Client: I bring two sequences. The target is the hydrogenase assembly chaperone HypC/HupF, possibly one domain of it, a protein that helps build [NiFe] hydrogenases.
Target: MCVAVPAEVLEIKEGNIGLVDYGNLKQEVRLDLVDVKVGEYVLVHVGFAIQRLSREEGLETLEIFKQVYAALEE
The binder is an antibody Fv, with VH and VL each numbered sequentially from 1.
Starting design: VH: EVQLLESGGGLVQPGGSLRLSCAASGFTFSDYTMAWVRQAPGKGLEWVSRIEAVTGMTHYADSVKGRFTISRDNSKNTLYLQMNSLRAEDTAVYYCAGEKRVYSGSTTRTPSGYEIHWGQGTLVTVSS VL: DIQMTQSPSSLSASVGDRVTITCRASQSVREWLAWYQQKPGKAPKLLIYKASNLQTGVPSRFSGSGSGTEFSLTISGLQPDDFATYYCQQDLKAPFTFGQGTKVEIK

Consultant: One caution first: the structures come from prediction, and the binding outcomes are computational estimates drawn from predicted interfaces, so nothing here has been measured.

Client: Where does the starting design sit?

Consultant: On strand residues such as target E8, L10, E11 and K26, the loop around G23 and N24, and a greasy helix patch at L59 and L62. The site carries both charges. In the model, VH R101 pairs with E8 and D21, VL K50 with E11, VL D91 with K26, and VL R30 with E28. VH Y103 bonds to E8 and rests on V38 and G39, while VL W32 covers L10, L19 and K26. Each step below changes the best design so far, the incumbent.

Client: The first step combines T to S at position 55 and R to P at position 109 in VH with K to T at position 93 in VL. Does this variant bind the target worse?

Consultant: No, about equally, by prediction, so the incumbent stays. In CDR-H2, S55 still touches L62, as T55 does. In CDR-H3, R109 gives up a backbone pairing with I12, and P109 makes only slight contact with V38. In CDR-L3, K93 rests on L25, whereas T93 bonds to the backbone of N24. Perhaps these small gains and losses offset each other.

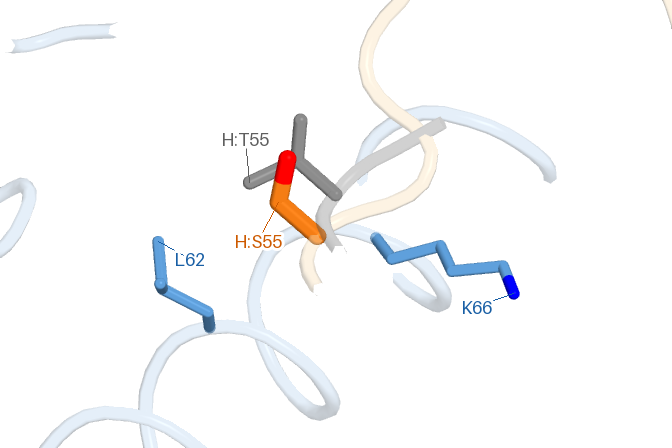
VH T55S beside target L62 and K66, with the old side chain in gray, the new one in orange and the target's residues in blue. Throughout, dashed lines are the polar contacts of just the one model drawn; some don't hold up in repeat predictions, and the text doesn't count them.

Client: Next, one VH mutation in CDR-H3: S to E at position 106. Which direction does the affinity move?

Consultant: Nowhere, according to the prediction; the incumbent stays. Neither S106 nor E106 has a steady contact with the target. A new negative charge probably matters little where it has no partner.

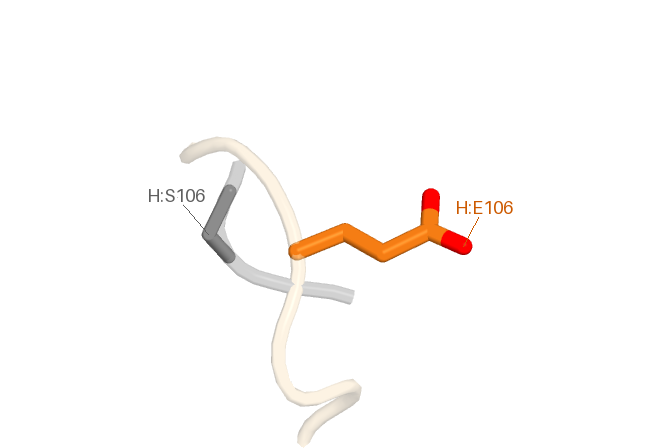
VH S106E, with the old binder laid onto the new pose and no target residue close enough to be drawn.

Client: Now three mutations in CDR-H3 of VH: R to D at position 101, Y to Q at position 103 and R to I at position 109. What is the expected outcome relative to the incumbent?

Consultant: Likely impaired, so none is carried forward. The incumbent's R101 pairs with the acids E8 and D21 and rests on L10; Y103 bonds to E8 and covers V38 and G39; R109 pairs with I12 through the backbone. The variant's modelled pose is too uncertain to read new contacts. R101D puts a negative charge where the partners are negative, which plausibly hurts, but the three mutations can't be separated.

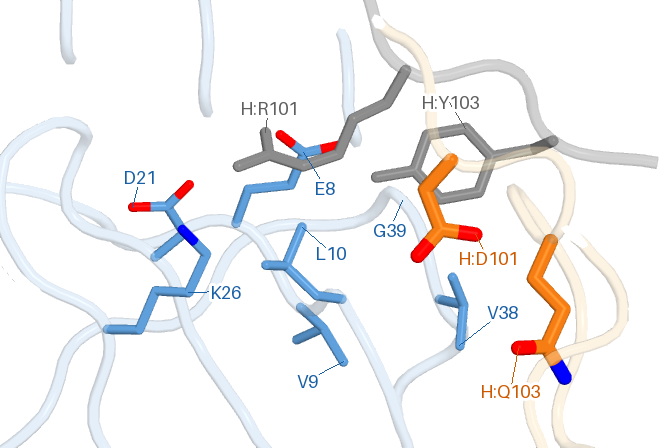
VH R101D and Y103Q near target E8, V9, L10, D21, K26, V38 and G39.

Client: In CDR-L1 of VL, take W to Y at position 32, alone. Sorry for my English, but is the binding going down after this?

Consultant: No, it is predicted to stay level, and the incumbent is kept. W32 lies over L10, L19 and K26. Y32 keeps L19 and K26, loses L10 and gains a hydrogen bond to E11. The smaller ring covers less, and the new polar contact may make up for it.

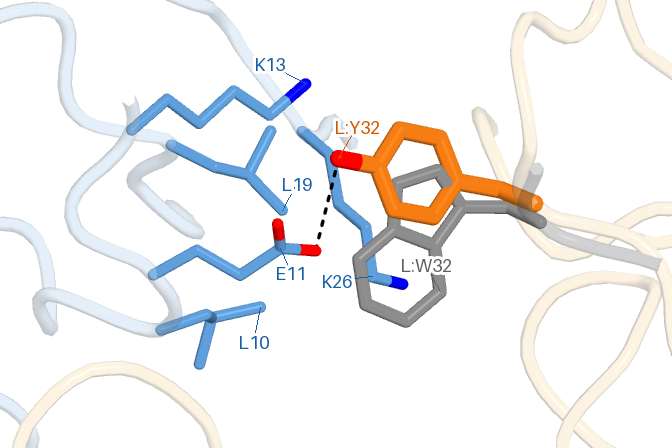
VL W32Y near target L10, E11, K13, L19 and K26.

Client: The next step pairs G to D at position 56 in CDR-H2 of VH with D to E at position 91 in CDR-L3 of VL. Is it a worse binder?

Consultant: No, about the same in the prediction; the incumbent stands. D56 gains a salt bridge to K66, which G56 hardly reaches. E91 keeps its backbone bond to K26 but loses the salt bridge, although its charge is unchanged. VH R50 also loses its bond to the backbone of G23. One salt bridge appears as another goes, which may be why the total holds.

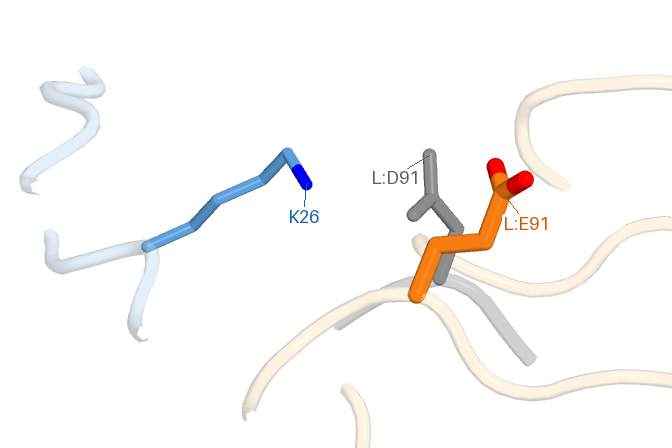
VL D91E beside target K26.

Client: Back in CDR-H3 of VH, S to R at position 106 comes with T to L at position 107. Which way does affinity move?

Consultant: It is expected to stay put, and so does the incumbent. R106 has no steady target contact, just like S106. T107 only grazes K37, and L107 loses even that. With so little contact before or after, neither the added charge nor the added grease seems to find a use.

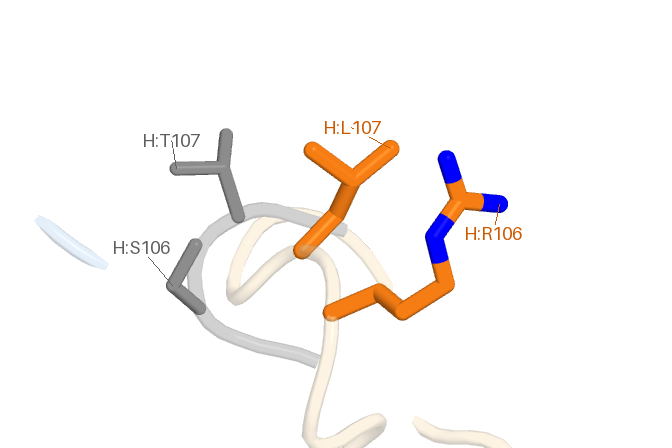
VH T107L and S106R, with the old binder laid onto the new pose and no target residue close enough to be drawn.

Client: Three more in CDR-H3 of VH: Y to H at position 103, T to I at position 107 and R to D at position 109. How should this compare with the incumbent?

Consultant: Likely comparable, so the incumbent remains. H103 still rests on V38 but loses the hydrogen bond to E8 and the contact with G39. I107 has no steady contact. D109 only brushes I12, where R109 has a backbone pairing. On paper this is a net loss, and the contacts don't explain why the prediction holds level.

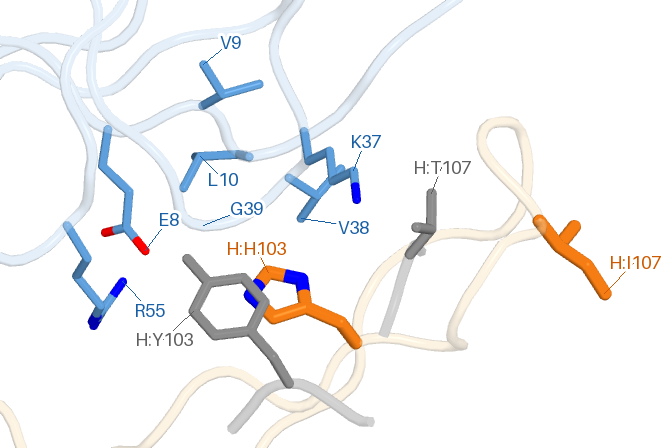
VH Y103H and T107I near target E8, V9, L10, K37, V38, G39 and R55.

Client: Two tyrosines in VL now: K to Y at position 50 in CDR-L2 and D to Y at position 91 in CDR-L3. Does the binding go down?

Consultant: Yes, it is predicted to go down, and both mutations are dropped. K50 pairs with E11, and D91 pairs with K26. Tyrosine is neutral, so neither salt bridge can survive, which is a likely reason for the drop. The modelled pose is too unsure to show what the tyrosines do instead, or which one costs more.

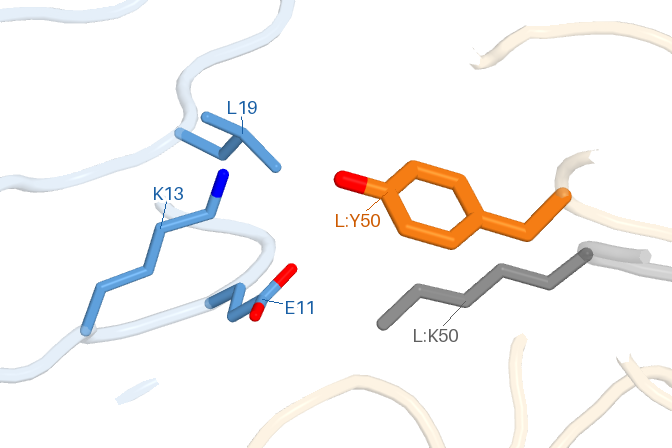
VL K50Y near target E11, K13 and L19.

Client: A single mutation at the far end of CDR-H3 in VH: S to Y at position 112. Is this variant worse?

Consultant: No, better, by prediction, and it becomes the new incumbent. S112 has no steady target contact; Y112 comes up lightly against L10. Elsewhere, V54 now touches Y41, and Y103 rests on E8 as well as bonding to it. A larger aromatic side chain probably adds some surface beside L10. As the only change, S112Y can take the credit.

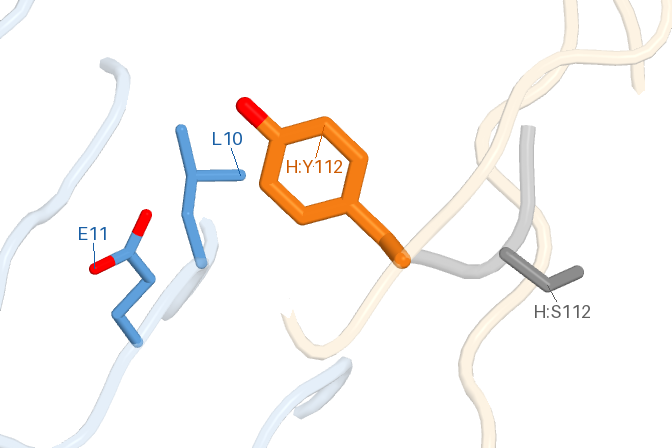
VH S112Y near target L10 and E11.

Client: From that new incumbent, three VL mutations: K to R at position 50, D to F at position 91 and K to Y at position 93. Which direction does affinity take?

Consultant: Downward, the prediction says, so Y112 goes forward without them. R50 keeps the salt bridge to E11 but sits near K13, another positive charge. F91 keeps the backbone bond to K26 and lies against it, yet loses the salt bridge. Y93 stays on L25, as K93 does. The lost charge pair at K26 is a plausible cause, though the step doesn't isolate it.

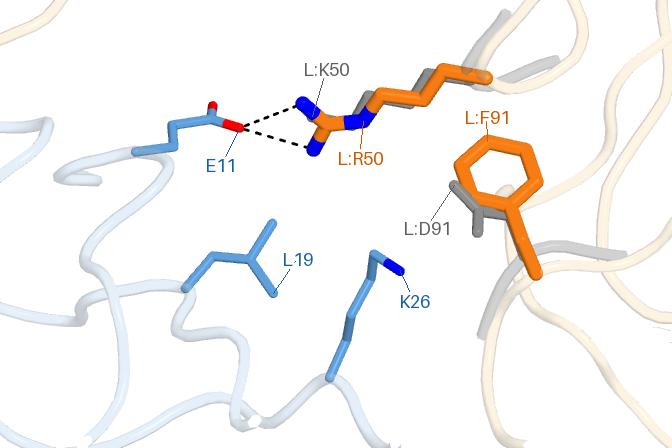
VL K50R and D91F near target E11, L19 and K26.

Client: This step joins Y to N at position 103 in VH with W to Y at position 32 and F to L at position 96 in VL. What is the expected outcome?

Consultant: Likely impaired relative to the incumbent, which stays. Y103 bonds to E8 and covers L10, V38 and G39; N103 is far smaller and has no ring to cover them. W32Y is predicted neutral alone in the earlier background, so suspicion falls more on Y103N or F96L, whose F96 rests on N24. The new pose is too uncertain to decide.

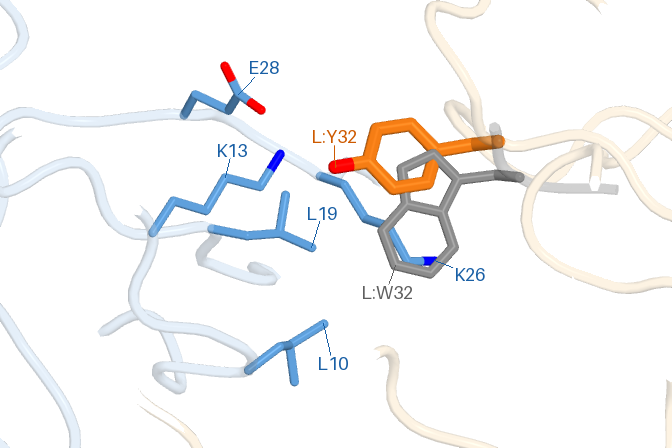
VL W32Y near target L10, K13, L19, K26 and E28.

Client: T to S at position 55 in VH returns, this time alone. Is the binding going down?

Consultant: No, it is expected to stay level; the incumbent is kept. T55 now only grazes P6, Y41 and L62, while S55 settles on L62. In exchange, V54 leaves Y41 and H59 leaves G23. Both side chains are small and polar, so a small effect is unsurprising.

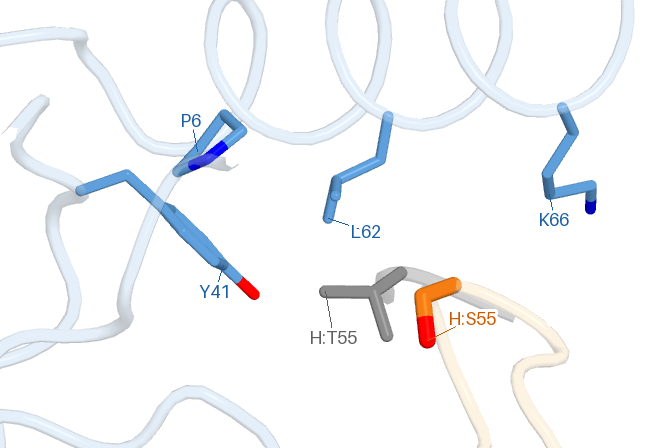
VH T55S near target P6, Y41, L62 and K66.

Client: Also in CDR-H2 of VH: E to Y at position 52, alone. Is it worse?

Consultant: Yes, worse in the prediction, and the incumbent stays. E52 sits against G23; Y52 loses that and has only a faint contact with D21. The bulkier ring may fit poorly beside the glycine. Since nothing else changes, the loss belongs to this mutation.

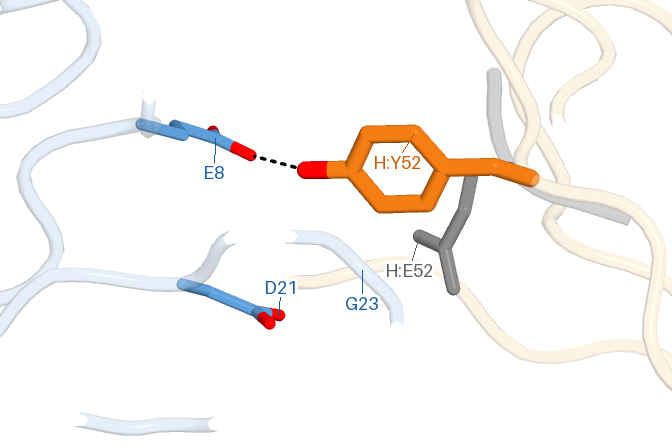
VH E52Y near target E8, D21 and G23.

Client: Now Y to H at position 103 and R to N at position 109 in VH, with F to E at position 96 in VL. Which way does affinity move?

Consultant: Downward, as predicted, and none is kept. Y103 covers E8, L10, V38 and G39, R109 only grazes E11, and F96 rests on N24. The new contacts can't be read with confidence. Y103H is tolerated in an earlier combination, so it need not be the culprit; F96E, which swaps an aromatic ring for a charge, is another candidate.

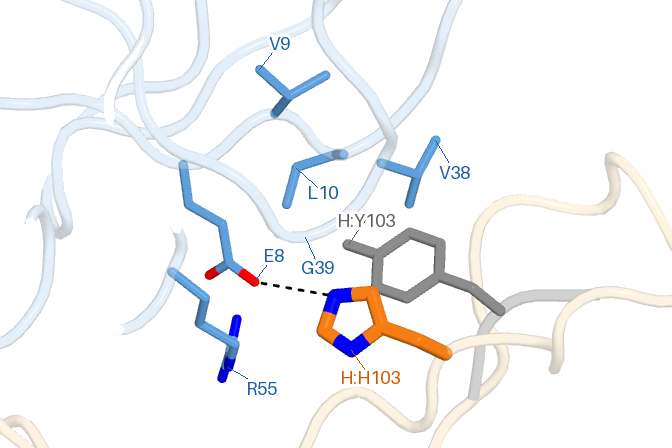
VH Y103H near target E8, V9, L10, V38, G39 and R55.

Client: Two VL mutations: R to V at position 30 in CDR-L1 and A to T at position 94 in CDR-L3. How does this compare with the incumbent?

Consultant: Likely improved, and both are carried forward with Y112. R30 by now only skims E28, and V30 has no steady contact. T94 keeps A94's backbone pairing and packing at N24, while F96 loses its hold there. The listed contacts don't account for the gain, nor show which mutation brings it.

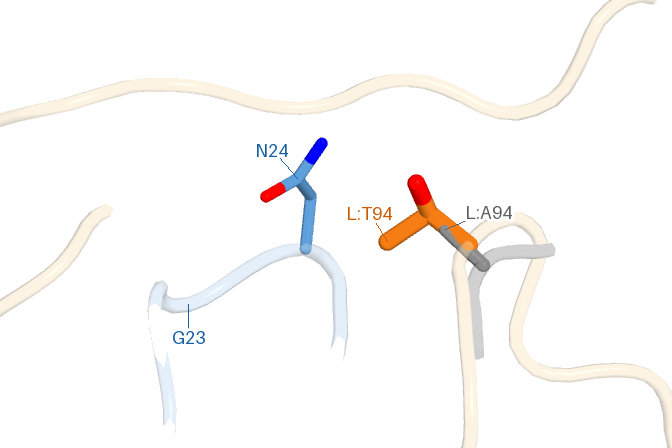
VL A94T near target G23 and N24.

Client: From this newest incumbent, three VL mutations: W to Q at position 32, K to R at position 93 and F to Q at position 96. Does the binding go down?

Consultant: No, it is predicted to go up instead, and all three are kept. Q32 bonds to K26 and rests on it but gives up L10 and L19. R93 stays on L25, and Q96 has no steady contact. VH R50 regains its bond to the backbone of G23, Y103 bonds to the backbone of L10, and V30 now touches E28. Against that, E52 leaves G23, V54 leaves Y41 and T55 leaves L62. The new polar contacts may outweigh the lost packing, but no single mutation earns the credit.

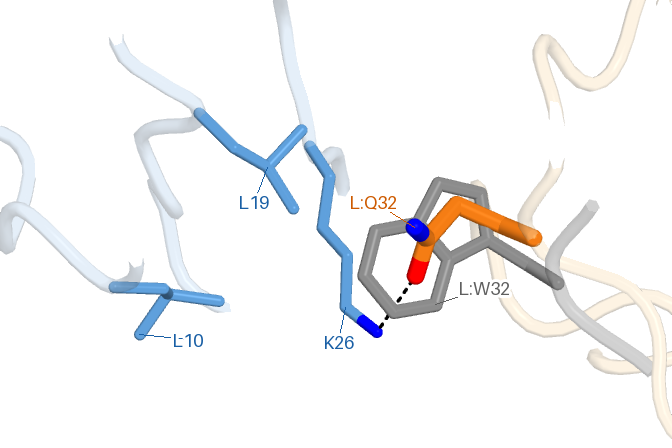
VL W32Q near target L10, L19 and K26.

Client: So which design is the overall best?

Consultant: This last one, with S112Y in VH and R30V, W32Q, K93R, A94T and F96Q in VL. It is predicted to be far better than the start, with a confidently modelled interface.
Final design: VH: EVQLLESGGGLVQPGGSLRLSCAASGFTFSDYTMAWVRQAPGKGLEWVSRIEAVTGMTHYADSVKGRFTISRDNSKNTLYLQMNSLRAEDTAVYYCAGEKRVYSGSTTRTPYGYEIHWGQGTLVTVSS VL: DIQMTQSPSSLSASVGDRVTITCRASQSVVEQLAWYQQKPGKAPKLLIYKASNLQTGVPSRFSGSGSGTEFSLTISGLQPDDFATYYCQQDLRTPQTFGQGTKVEIK

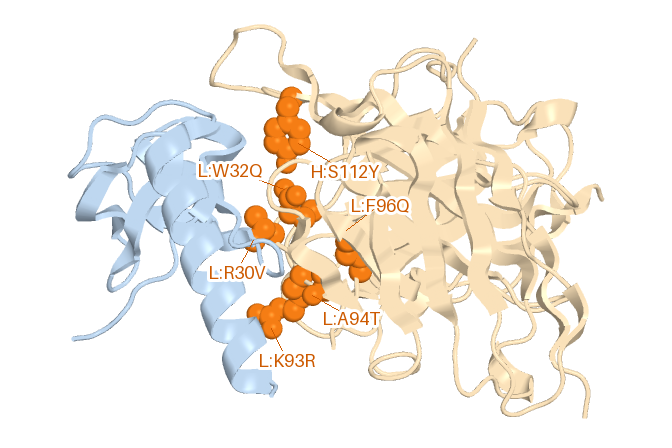
The whole complex, target in pale blue and binder in pale orange, with the side chains that differ from the start as orange spheres.

Client: What does this target want from a binder?

Consultant: The predictions favor matching its charges. In VH, position 101 suits a positive side chain facing E8. In VL, position 50 suits a positive one facing E11, and position 91 an acid facing K26. Swaps that break these pairs mostly appear in losing steps, always alongside other mutations; D91E loses its salt bridge yet holds level beside G56D.

An aromatic at VH position 112 is the clearest single gain, set against L10 and E11 in the final model. Tyrosine at VH position 103 looks worth keeping near L10 and V38: Q and N appear only in losing combinations, while H has one level result and one loss. VH E52 should not become tyrosine.

Some positions are more forgiving. VH 55 accepts serine, VH 106 makes no steady contact whatever it carries, and VL 32 accepts tyrosine and, in company, glutamine. At VL 96, glutamine sits in a winning set, while leucine and glutamate sit in losing ones, so its own preference stays open.

Avoid, then, neutral or wrongly charged side chains opposite E8, E11 and K26, and don't expect much from decorating a loop that never reaches the target.